Interviewer: The target is a KTSC domain-containing protein from Winslowiella, or possibly one domain of it: MKRRSVNSSKIHTVAYDMENKLLEIEFQQRDIYRYQQVPLTVFHLLMAAESKGQFFAENIRHHYPANRIG

The starting binder is an antibody Fv, with heavy (HC) and light (LC) chains each numbered sequentially: VH: EVQLQESGPGLVKPSETLSLTCTVSGFSLSSYYVSWVRQPPGKGLEWLGVMGVLGLKAYNSVFKSRLTISKDNSKNQVSLKLSSVTAADTAVYYCARLGIEAQAFDYWGQGTLVTVSS VL: DIVLTQSPDSLAVSLGERATINCRASESLILLDYNQLHWFQQKPGQPPKLLIYRASNRASGIPDRFSGSGSRTDFTLTISSLQAEDVAVYYCHQTYKQPFTFGGGTKVEIK

Backbone model:
Amino acid sequence: MKRRSVNSSKIHTVAYDMENKLLEIEFQQRDIYRYQQVPLTVFHLLMAAESKGQFFAENIRHHYPANRIG
Amino acid sequence: EVQLQESGPGLVKPSETLSLTCTVSGFSLSSYYVSWVRQPPGKGLEWLGVMGVLGLKAYNSVFKSRLTISKDNSKNQVSLKLSSVTAADTAVYYCARLGIEAQAFDYWGQGTLVTVSS
Amino acid sequence: DIVLTQSPDSLAVSLGERATINCRASESLILLDYNQLHWFQQKPGQPPKLLIYRASNRASGIPDRFSGSGSRTDFTLTISSLQAEDVAVYYCHQTYKQPFTFGGGTKVEIK
Repeated sequence: MKRRSVNSSKIHTVAYDMENKLLEIEFQQRDIYRYQQVPLTVFHLLMAAESKGQFFAENIRHHYPANRIG
Repeated sequence: EVQLQESGPGLVKPSETLSLTCTVSGFSLSSYYVSWVRQPPGKGLEWLGVMGVLGLKAYNSVFKSRLTISKDNSKNQVSLKLSSVTAADTAVYYCARLGIEAQAFDYWGQGTLVTVSS
Repeated sequence: DIVLTQSPDSLAVSLGERATINCRASESLILLDYNQLHWFQQKPGQPPKLLIYRASNRASGIPDRFSGSGSRTDFTLTISSLQAEDVAVYYCHQTYKQPFTFGGGTKVEIK
């Protein structure tokens, strides 16, 4: 799973596994969360968003099974 | 069969609010994102914004202060409101579905012309 | 915003000959090793019709005379043997970063 730096005040890096629909978000505080069952379209729109922090808060944070992994 | 159809008044006075509805069939608004795109006569295409599956809206920043996109899943409708219109807002307005595999707008409505004129 | 620059603005091609349209993006359009660059055909009075998605994939129902190529910032739409029904304006379009911008269009005509 390749991790990518993003330009965001809240998110530092993002990684996505298309086959398993796993999204990993590393926040600027360096904690890492894994989100399960995330469709490709949601990842696509996260990466395309002008505000990735707002997109995450509204579309991801409370909508997918999640756990902290780092 | 996937279909999208725009509807609304064809004539809007300057400074008033342009209001359009996109009615969809053959797919669910709970599964697909829908965008509004416009085309001024004789000119190119402008993306306005998108209505998300979970209610997220994203707007082209040029229009953000005047633009509202909303949806009603029970009616299969996505609505567009653009306030304080001028002659520059005269265009054909399209709604379009974002394809999951393609990551591109794979189905479009026929479009509706909105003229801003006193 | 990502600027898509199409060339030429217009193109006249004889029936059965090759038409080539170029699109240059102001930044790379690669996401997950796929280019988020698409091509649309638009005939007068009609909505845009998706031809090619993610640089090189033909959309359903599109004849194999249409092909797309290129990567990152430089993309090409090719019509290998122009037919009368291919007279239209062609647009490139990106879904890599909002706002999702379009190129200025290329008008294709029969010479």

Where does it sit?

Designer: Mainly on a helical stretch of the target, from Leu40 to Ala48. HC Tyr33 and Gln103 and LC Leu31, Leu32 and Phe100 lie against it, while LC Thr95 and Gln98 add backbone hydrogen bonds. HC Leu54 and Leu56 cover the target's nearby Phe55, Asn59 and His63. However believable they seem, all structures and binding effects here are computed, not measured.

Interviewer: What happens with HC L54P plus LC L32F, T95V and Y96I?

Designer: Predicted affinity falls sharply. The model cannot place the antibody reliably, so the new contacts are unknown. Proline may distort CDR-H2, where Leu54 meets target Asn59 and His63, but any of the mutations could contribute.

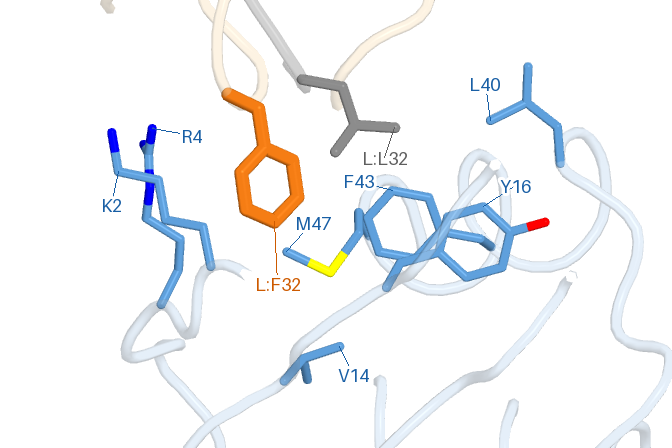
LC L32F near target Tyr16, Leu40 and Phe43, with the old side chain gray, the new one orange and the target's residues blue. These views use one predicted model apiece and draw its polar contacts as dashes; a bond that most other predictions lack is treated as absent in the text.

Interviewer: And HC L56V with LC Q98Y?

Designer: The calculation strongly disfavors them, again leaving the placement uncertain. Valine may be too short to replace leucine against target Phe55, or tyrosine may disturb the CDR-L3 backbone bond to target Ala48.

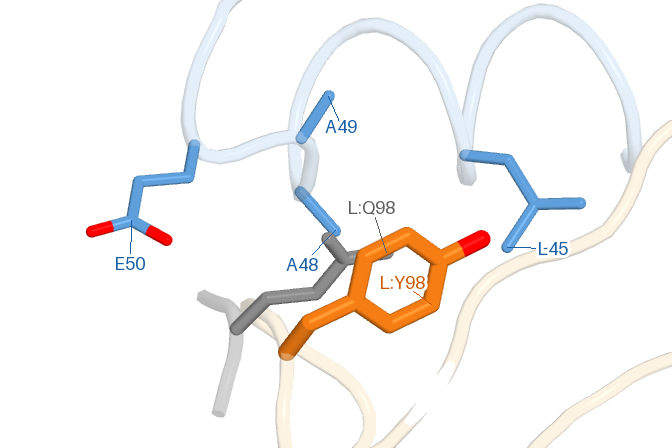
LC Q98Y beside target Leu45, Ala48 and Glu50.

Interviewer: How about HC K57R and I100D?

Designer: They are expected to help, and this becomes the best design so far. In CDR-H3, Ile100 only grazes target Leu40 and Thr41, whereas aspartate hydrogen-bonds to Thr41. A polar partner plausibly suits that hydroxyl. Position 57 has no lasting contact either way, though its effect isn't isolated.

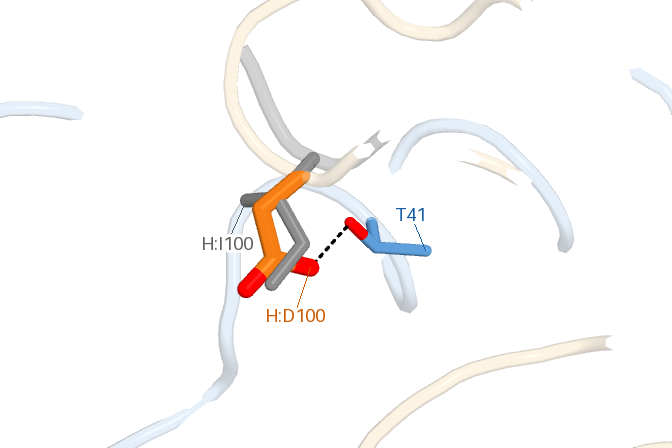
HC I100D beside target Thr41.

Interviewer: What about HC R57K, D100N and Q103F with LC L32E?

Designer: Predicted affinity hardly moves, so none is kept. Asn100 preserves the bond to target Thr41, suggesting that it needs no charge. Phe103 trades target Leu40 for Thr41 and Leu45, keeping His44. LC Glu32 holds target Phe43 but loses Tyr16, and other contacts lapse, so gains and losses may cancel.

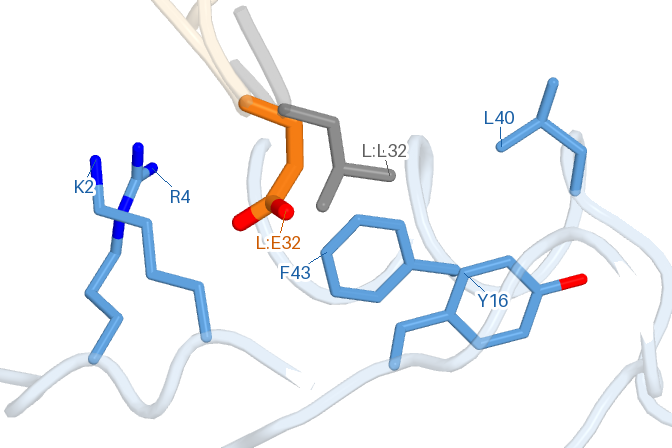
LC L32E near target Tyr16 and Phe43.

Interviewer: Suppose LC L32E comes with HC L54K.

Designer: That pair is expected to hurt. Lys54 moves from target Asn59 toward Tyr64, keeping His63, and Glu32 forms a salt bridge with target Arg4. However, Glu32 loses target Tyr16, and LC Thr95 loses its backbone bond to target His44. An exposed salt bridge may be poor compensation.

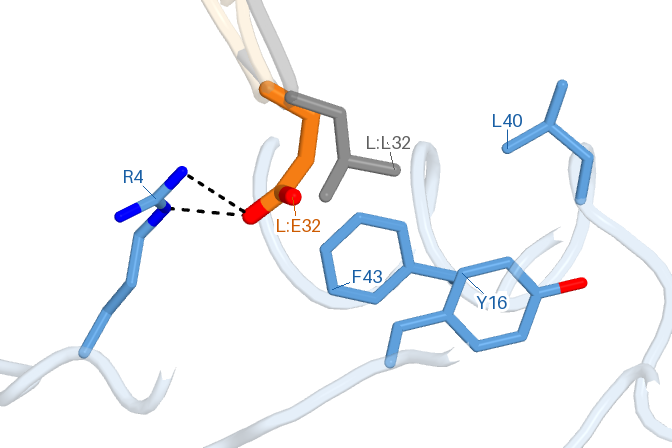
LC L32E among target Arg4, Tyr16 and Phe43.

Interviewer: What do HC Y33F and LC L31A do?

Designer: They are predicted to be very damaging. Phe33 still covers target Thr41 and Leu45, but Ala31 gives up leucine's contacts with target Phe43, His44 and Met47. That lost hydrophobic cover in CDR-L1 is the likelier cause, although the missing tyrosine hydroxyl could matter too.

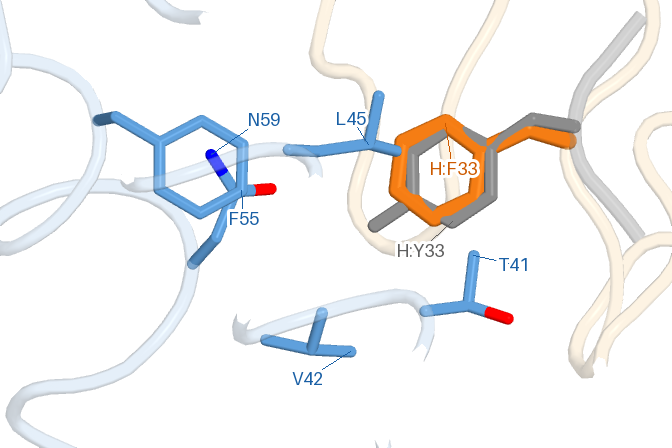
HC Y33F near target Thr41, Val42 and Leu45.

Interviewer: And HC L54K with LC Y34E?

Designer: Predicted affinity rises, and both carry forward. Lys54 lies along target His63 and Tyr64 and hydrogen-bonds to the His63 backbone, using both its greasy stem and its charged tip. Glu34 abandons tyrosine's contact with target Met18, and HC Asp100 loses its bond to target Thr41. Since L54K also appears in a disfavored design, its companion mutation seems to matter.

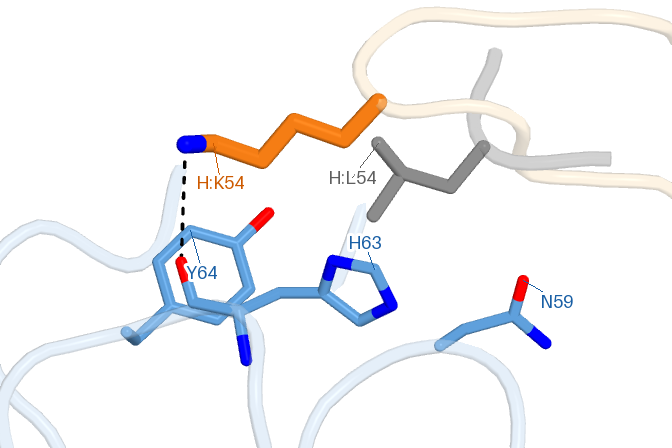
HC L54K beside target Asn59, His63 and Tyr64.

Interviewer: What of HC Y33R and LC D33L?

Designer: These are heavily disfavored, with no dependable complex emerging. LC Asp33 has no stable contact to lose, so suspicion falls on exchanging the CDR-H1 ring over target Thr41 and Leu45 for a flexible, charged arginine.

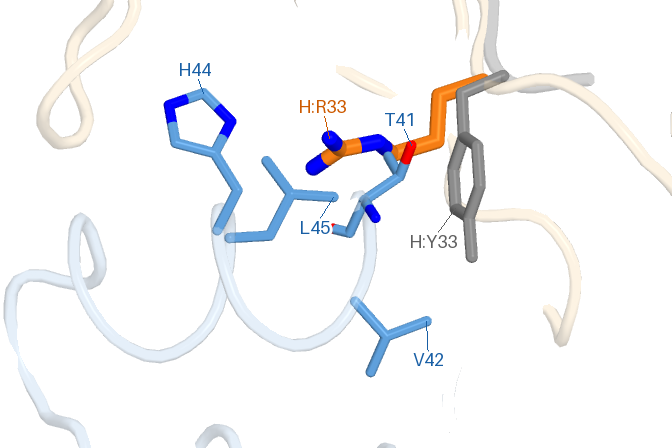
HC Y33R near target Thr41, His44 and Leu45.

Interviewer: How do HC L98M and LC Y96R fare?

Designer: They are predicted to be tolerated, without displacing the best design so far. Met98 loosens the contact with target Thr41, while Arg96, like tyrosine, just brushes target Met47 and Ala48. LC Asp33 gains a salt bridge to target Lys2, but LC Leu31 slips off target Phe43 and His44, perhaps offsetting it.

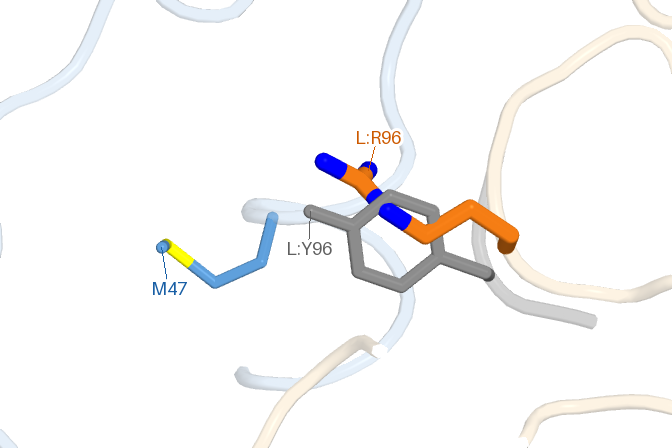
LC Y96R beside target Met47.

Interviewer: What about HC D100M and LC L32F?

Designer: Predicted affinity falls. Met100 only skims the target, and Phe32 adds target Lys2 to leucine's contacts with Arg4 and Phe43. Meanwhile HC Leu98 and Gln103 lose packing with target Thr41, and LC Leu31 with target His44. The extra bulk seems to come at the helix's expense.

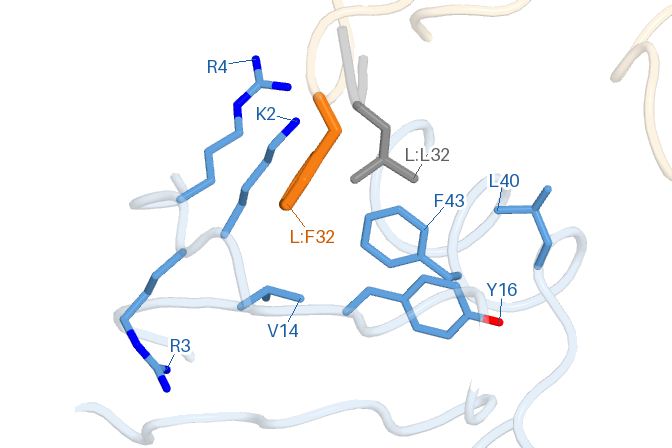
LC L32F among target Lys2, Arg4 and Phe43.

Interviewer: And HC D100S and Q103M with LC L32Y and D33N?

Designer: This set is predicted to be advantageous and becomes the best design so far. Tyr32 leaves target Arg4 and spreads across Met18, Leu40, Phe43 and His44, hydrogen-bonding to His44. A ring with a polar tip suits hydrophobic residues bordered by histidine. Met103 rests against target Thr41 and His44 without glutamine's hydrogen bonds, and LC Gln36 now meets that histidine too. Ser100 and Asn33 make little or no contact. Tyrosine looks important, but the mutations arrive together.

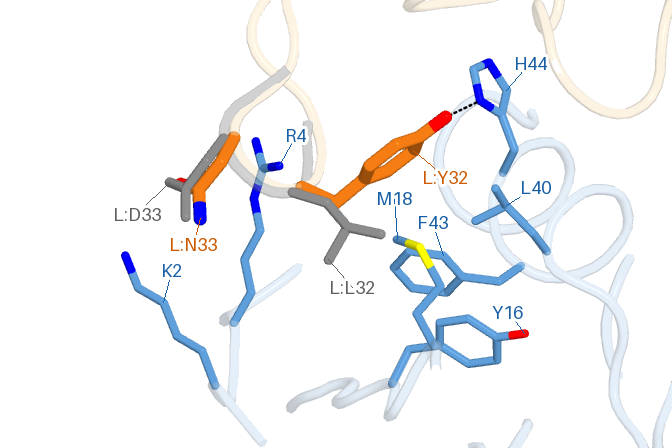
LC L32Y and D33N near target Met18, Leu40, Phe43 and His44.

Interviewer: What follows from HC S100D and LC Y32E?

Designer: They are expected to hurt. Glu32 pairs with target Arg4 and keeps Phe43, but surrenders Met18, Leu40 and His44. Position 100 stays marginal either way, which points to the missing tyrosine.

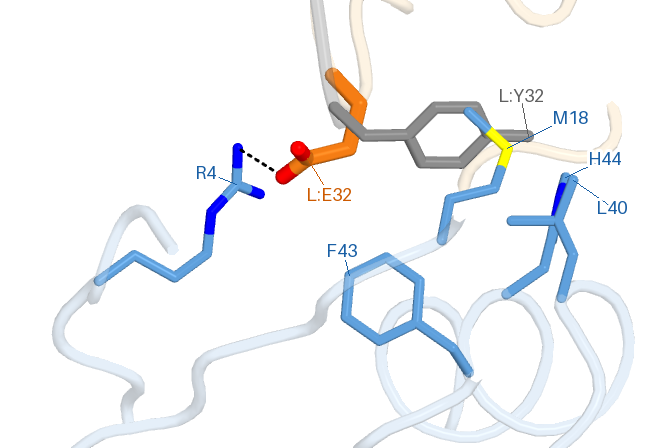
LC Y32E near target Arg4, Phe43 and His44.

Interviewer: How about HC L56Q, Y59F and S100T with LC Y32L?

Designer: The calculation disfavors them. Of tyrosine's target partners, Leu32 retains only Phe43. Gln56 gains a hydrogen bond to target Asn59 but leaves Phe55, so both chains lose hydrophobic contact, a plausible cause. Phe59 and Thr100 remain peripheral.

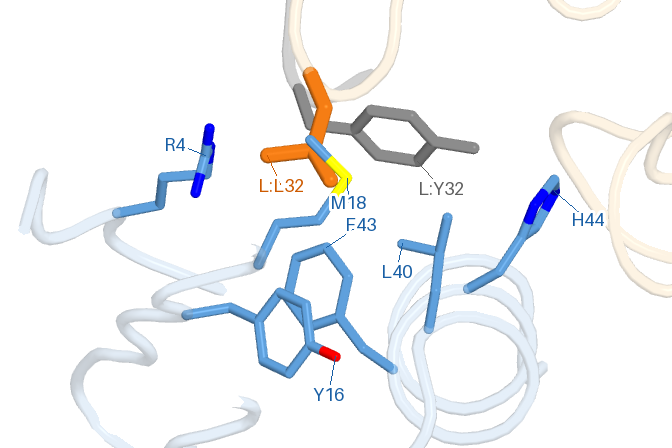
LC Y32L near target Met18, Leu40 and Phe43.

Interviewer: And HC Y33W and M103R with LC L31R and Y32V?

Designer: Predicted affinity drops steeply, and the model settles on no reliable arrangement. All the replaced residues touch the target's central helix. The arginines may put charge where methionine and leucine flank target His44, while valine is much smaller than tyrosine and tryptophan larger.

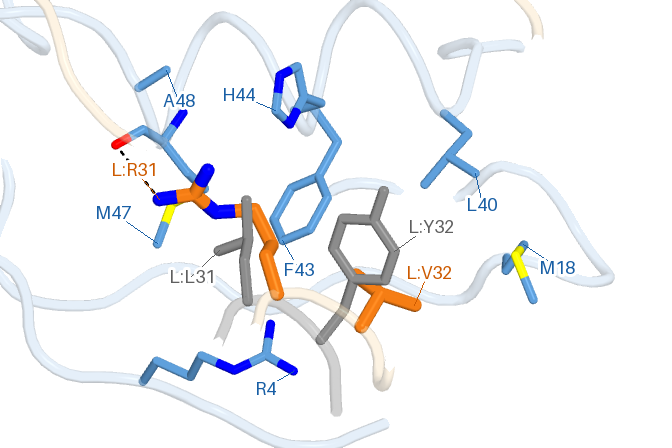
LC Y32V and L31R near target Phe43, His44 and Met47.

Interviewer: What about HC K54D and M103F with LC E34Y and Q36L?

Designer: They are expected to hurt badly. The antibody shifts, with Asp54 losing target Tyr64 and nearly losing His63, and Leu36 drawing away from target His44. Tyr34 reaches target Met18 and Phe103 swaps target Thr41 for Leu40, but LC Tyr32 loses both Met18 and Leu40. The new rings may be competing with it.

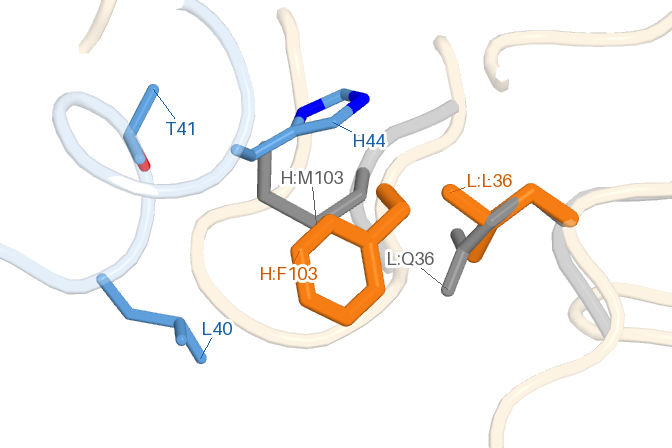
HC M103F and LC Q36L around target Leu40, Thr41 and His44.

Interviewer: Take HC Y33I and M103W with LC Y32F and F100Y.

Designer: The predicted damage is severe, with no trustworthy complex to inspect. Phe32 lacks the hydroxyl that could bond to target His44, Ile33 removes a ring from target Leu45, and the larger Trp103 and Tyr100 may crowd the helix. These possibilities can't be separated.

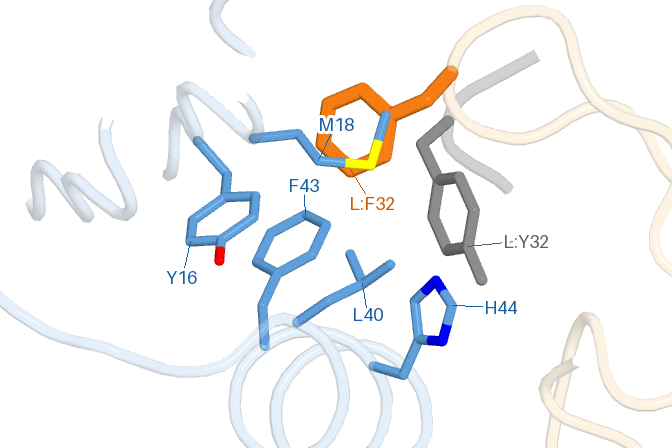
LC Y32F near target Leu40, Phe43 and His44.

Interviewer: What happens with LC L31V, T95L, K97Y and Q98G?

Designer: The calculation is strongly against them. The binder repositions, and Tyr97 gains target Arg4, Met47 and Lys52. Leu95 keeps the backbone bond to target His44, but Gly98 bonds to Met47 instead of Ala48. Val31 leaves target His44 and Met47 for Tyr16 and Phe43, and LC Tyr32 loses target Met18 and Leu40. The new contacts apparently don't repay the disruption.

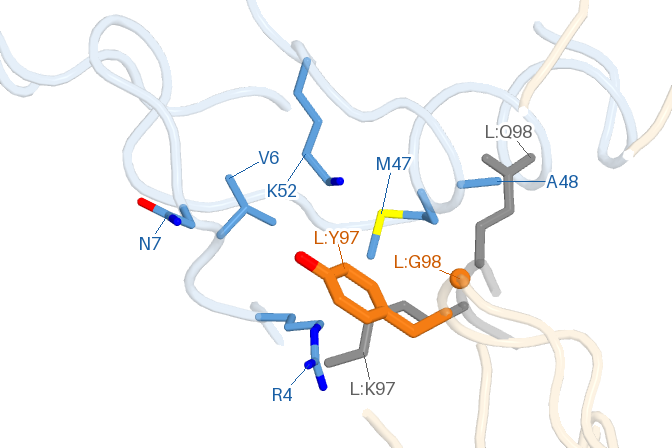
LC K97Y and Q98G near target Arg4, Met47, Ala48 and Lys52.

Interviewer: And HC L56F with LC I30M, Y32W and K97R?

Designer: Predicted affinity declines. Phe56 adds target Glu58 to leucine's contacts, while Met30 and Arg97 stay peripheral. Trp32 keeps target Phe43 but turns toward Arg4 and Met47, giving up Met18, Leu40 and the His44 bond. LC Leu31 also loses that histidine. A larger ring doesn't seem to reproduce tyrosine's fit.

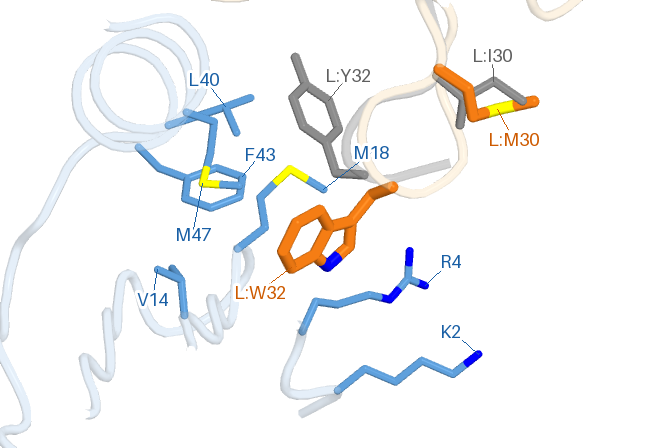
LC Y32W and I30M near target Arg4, Phe43 and Met47.

Interviewer: Which design comes out best overall?

Designer: The one carrying HC L54K, K57R, I100S and Q103M with LC L32Y, D33N and Y34E. Its interface is confidently modelled, and its predicted binding is far better than the starting antibody's: VH: EVQLQESGPGLVKPSETLSLTCTVSGFSLSSYYVSWVRQPPGKGLEWLGVMGVKGLRAYNSVFKSRLTISKDNSKNQVSLKLSSVTAADTAVYYCARLGSEAMAFDYWGQGTLVTVSS VL: DIVLTQSPDSLAVSLGERATINCRASESLILYNENQLHWFQQKPGQPPKLLIYRASNRASGIPDRFSGSGSRTDFTLTISSLQAEDVAVYYCHQTYKQPFTFGGGTKVEIK

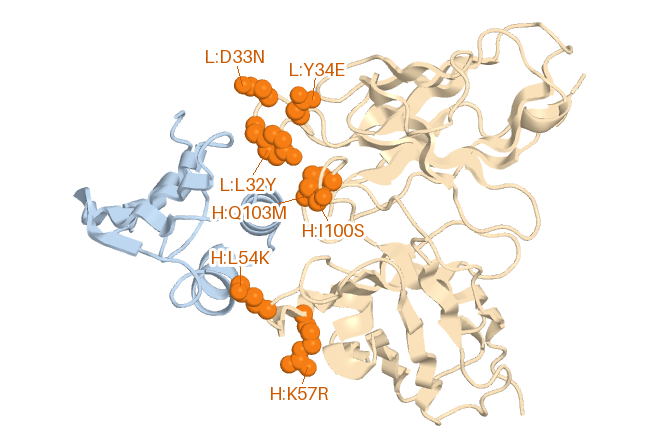
The whole final complex, with the target pale blue, the binder pale orange and side chains that differ from the start as orange spheres.

Interviewer: So what does this target want from a binder?

Designer: The predictions favor close, largely uncharged cover of its helix around His44. That means tyrosine at LC 32, spanning the hydrophobic patch and bonding to the histidine, with LC Leu31, LC Gln36 and HC Met103 alongside. HC Tyr33, HC Leu98 and LC Phe100 supply hydrophobic contact with target Leu45, and CDR-L3 holds backbone bonds to target His44 and Ala48. At the edge, they favor leucine at HC 56 against target Phe55, lysine at HC 54 along target His63 and Tyr64, and a small polar residue at HC 100.

They generally disfavor designs that shrink LC Leu31, replace HC Tyr33, or trade helix contacts for extra bulk or an outlying salt bridge. Because the mutations come in groups, these preferences are firmer for the combinations than for any single residue.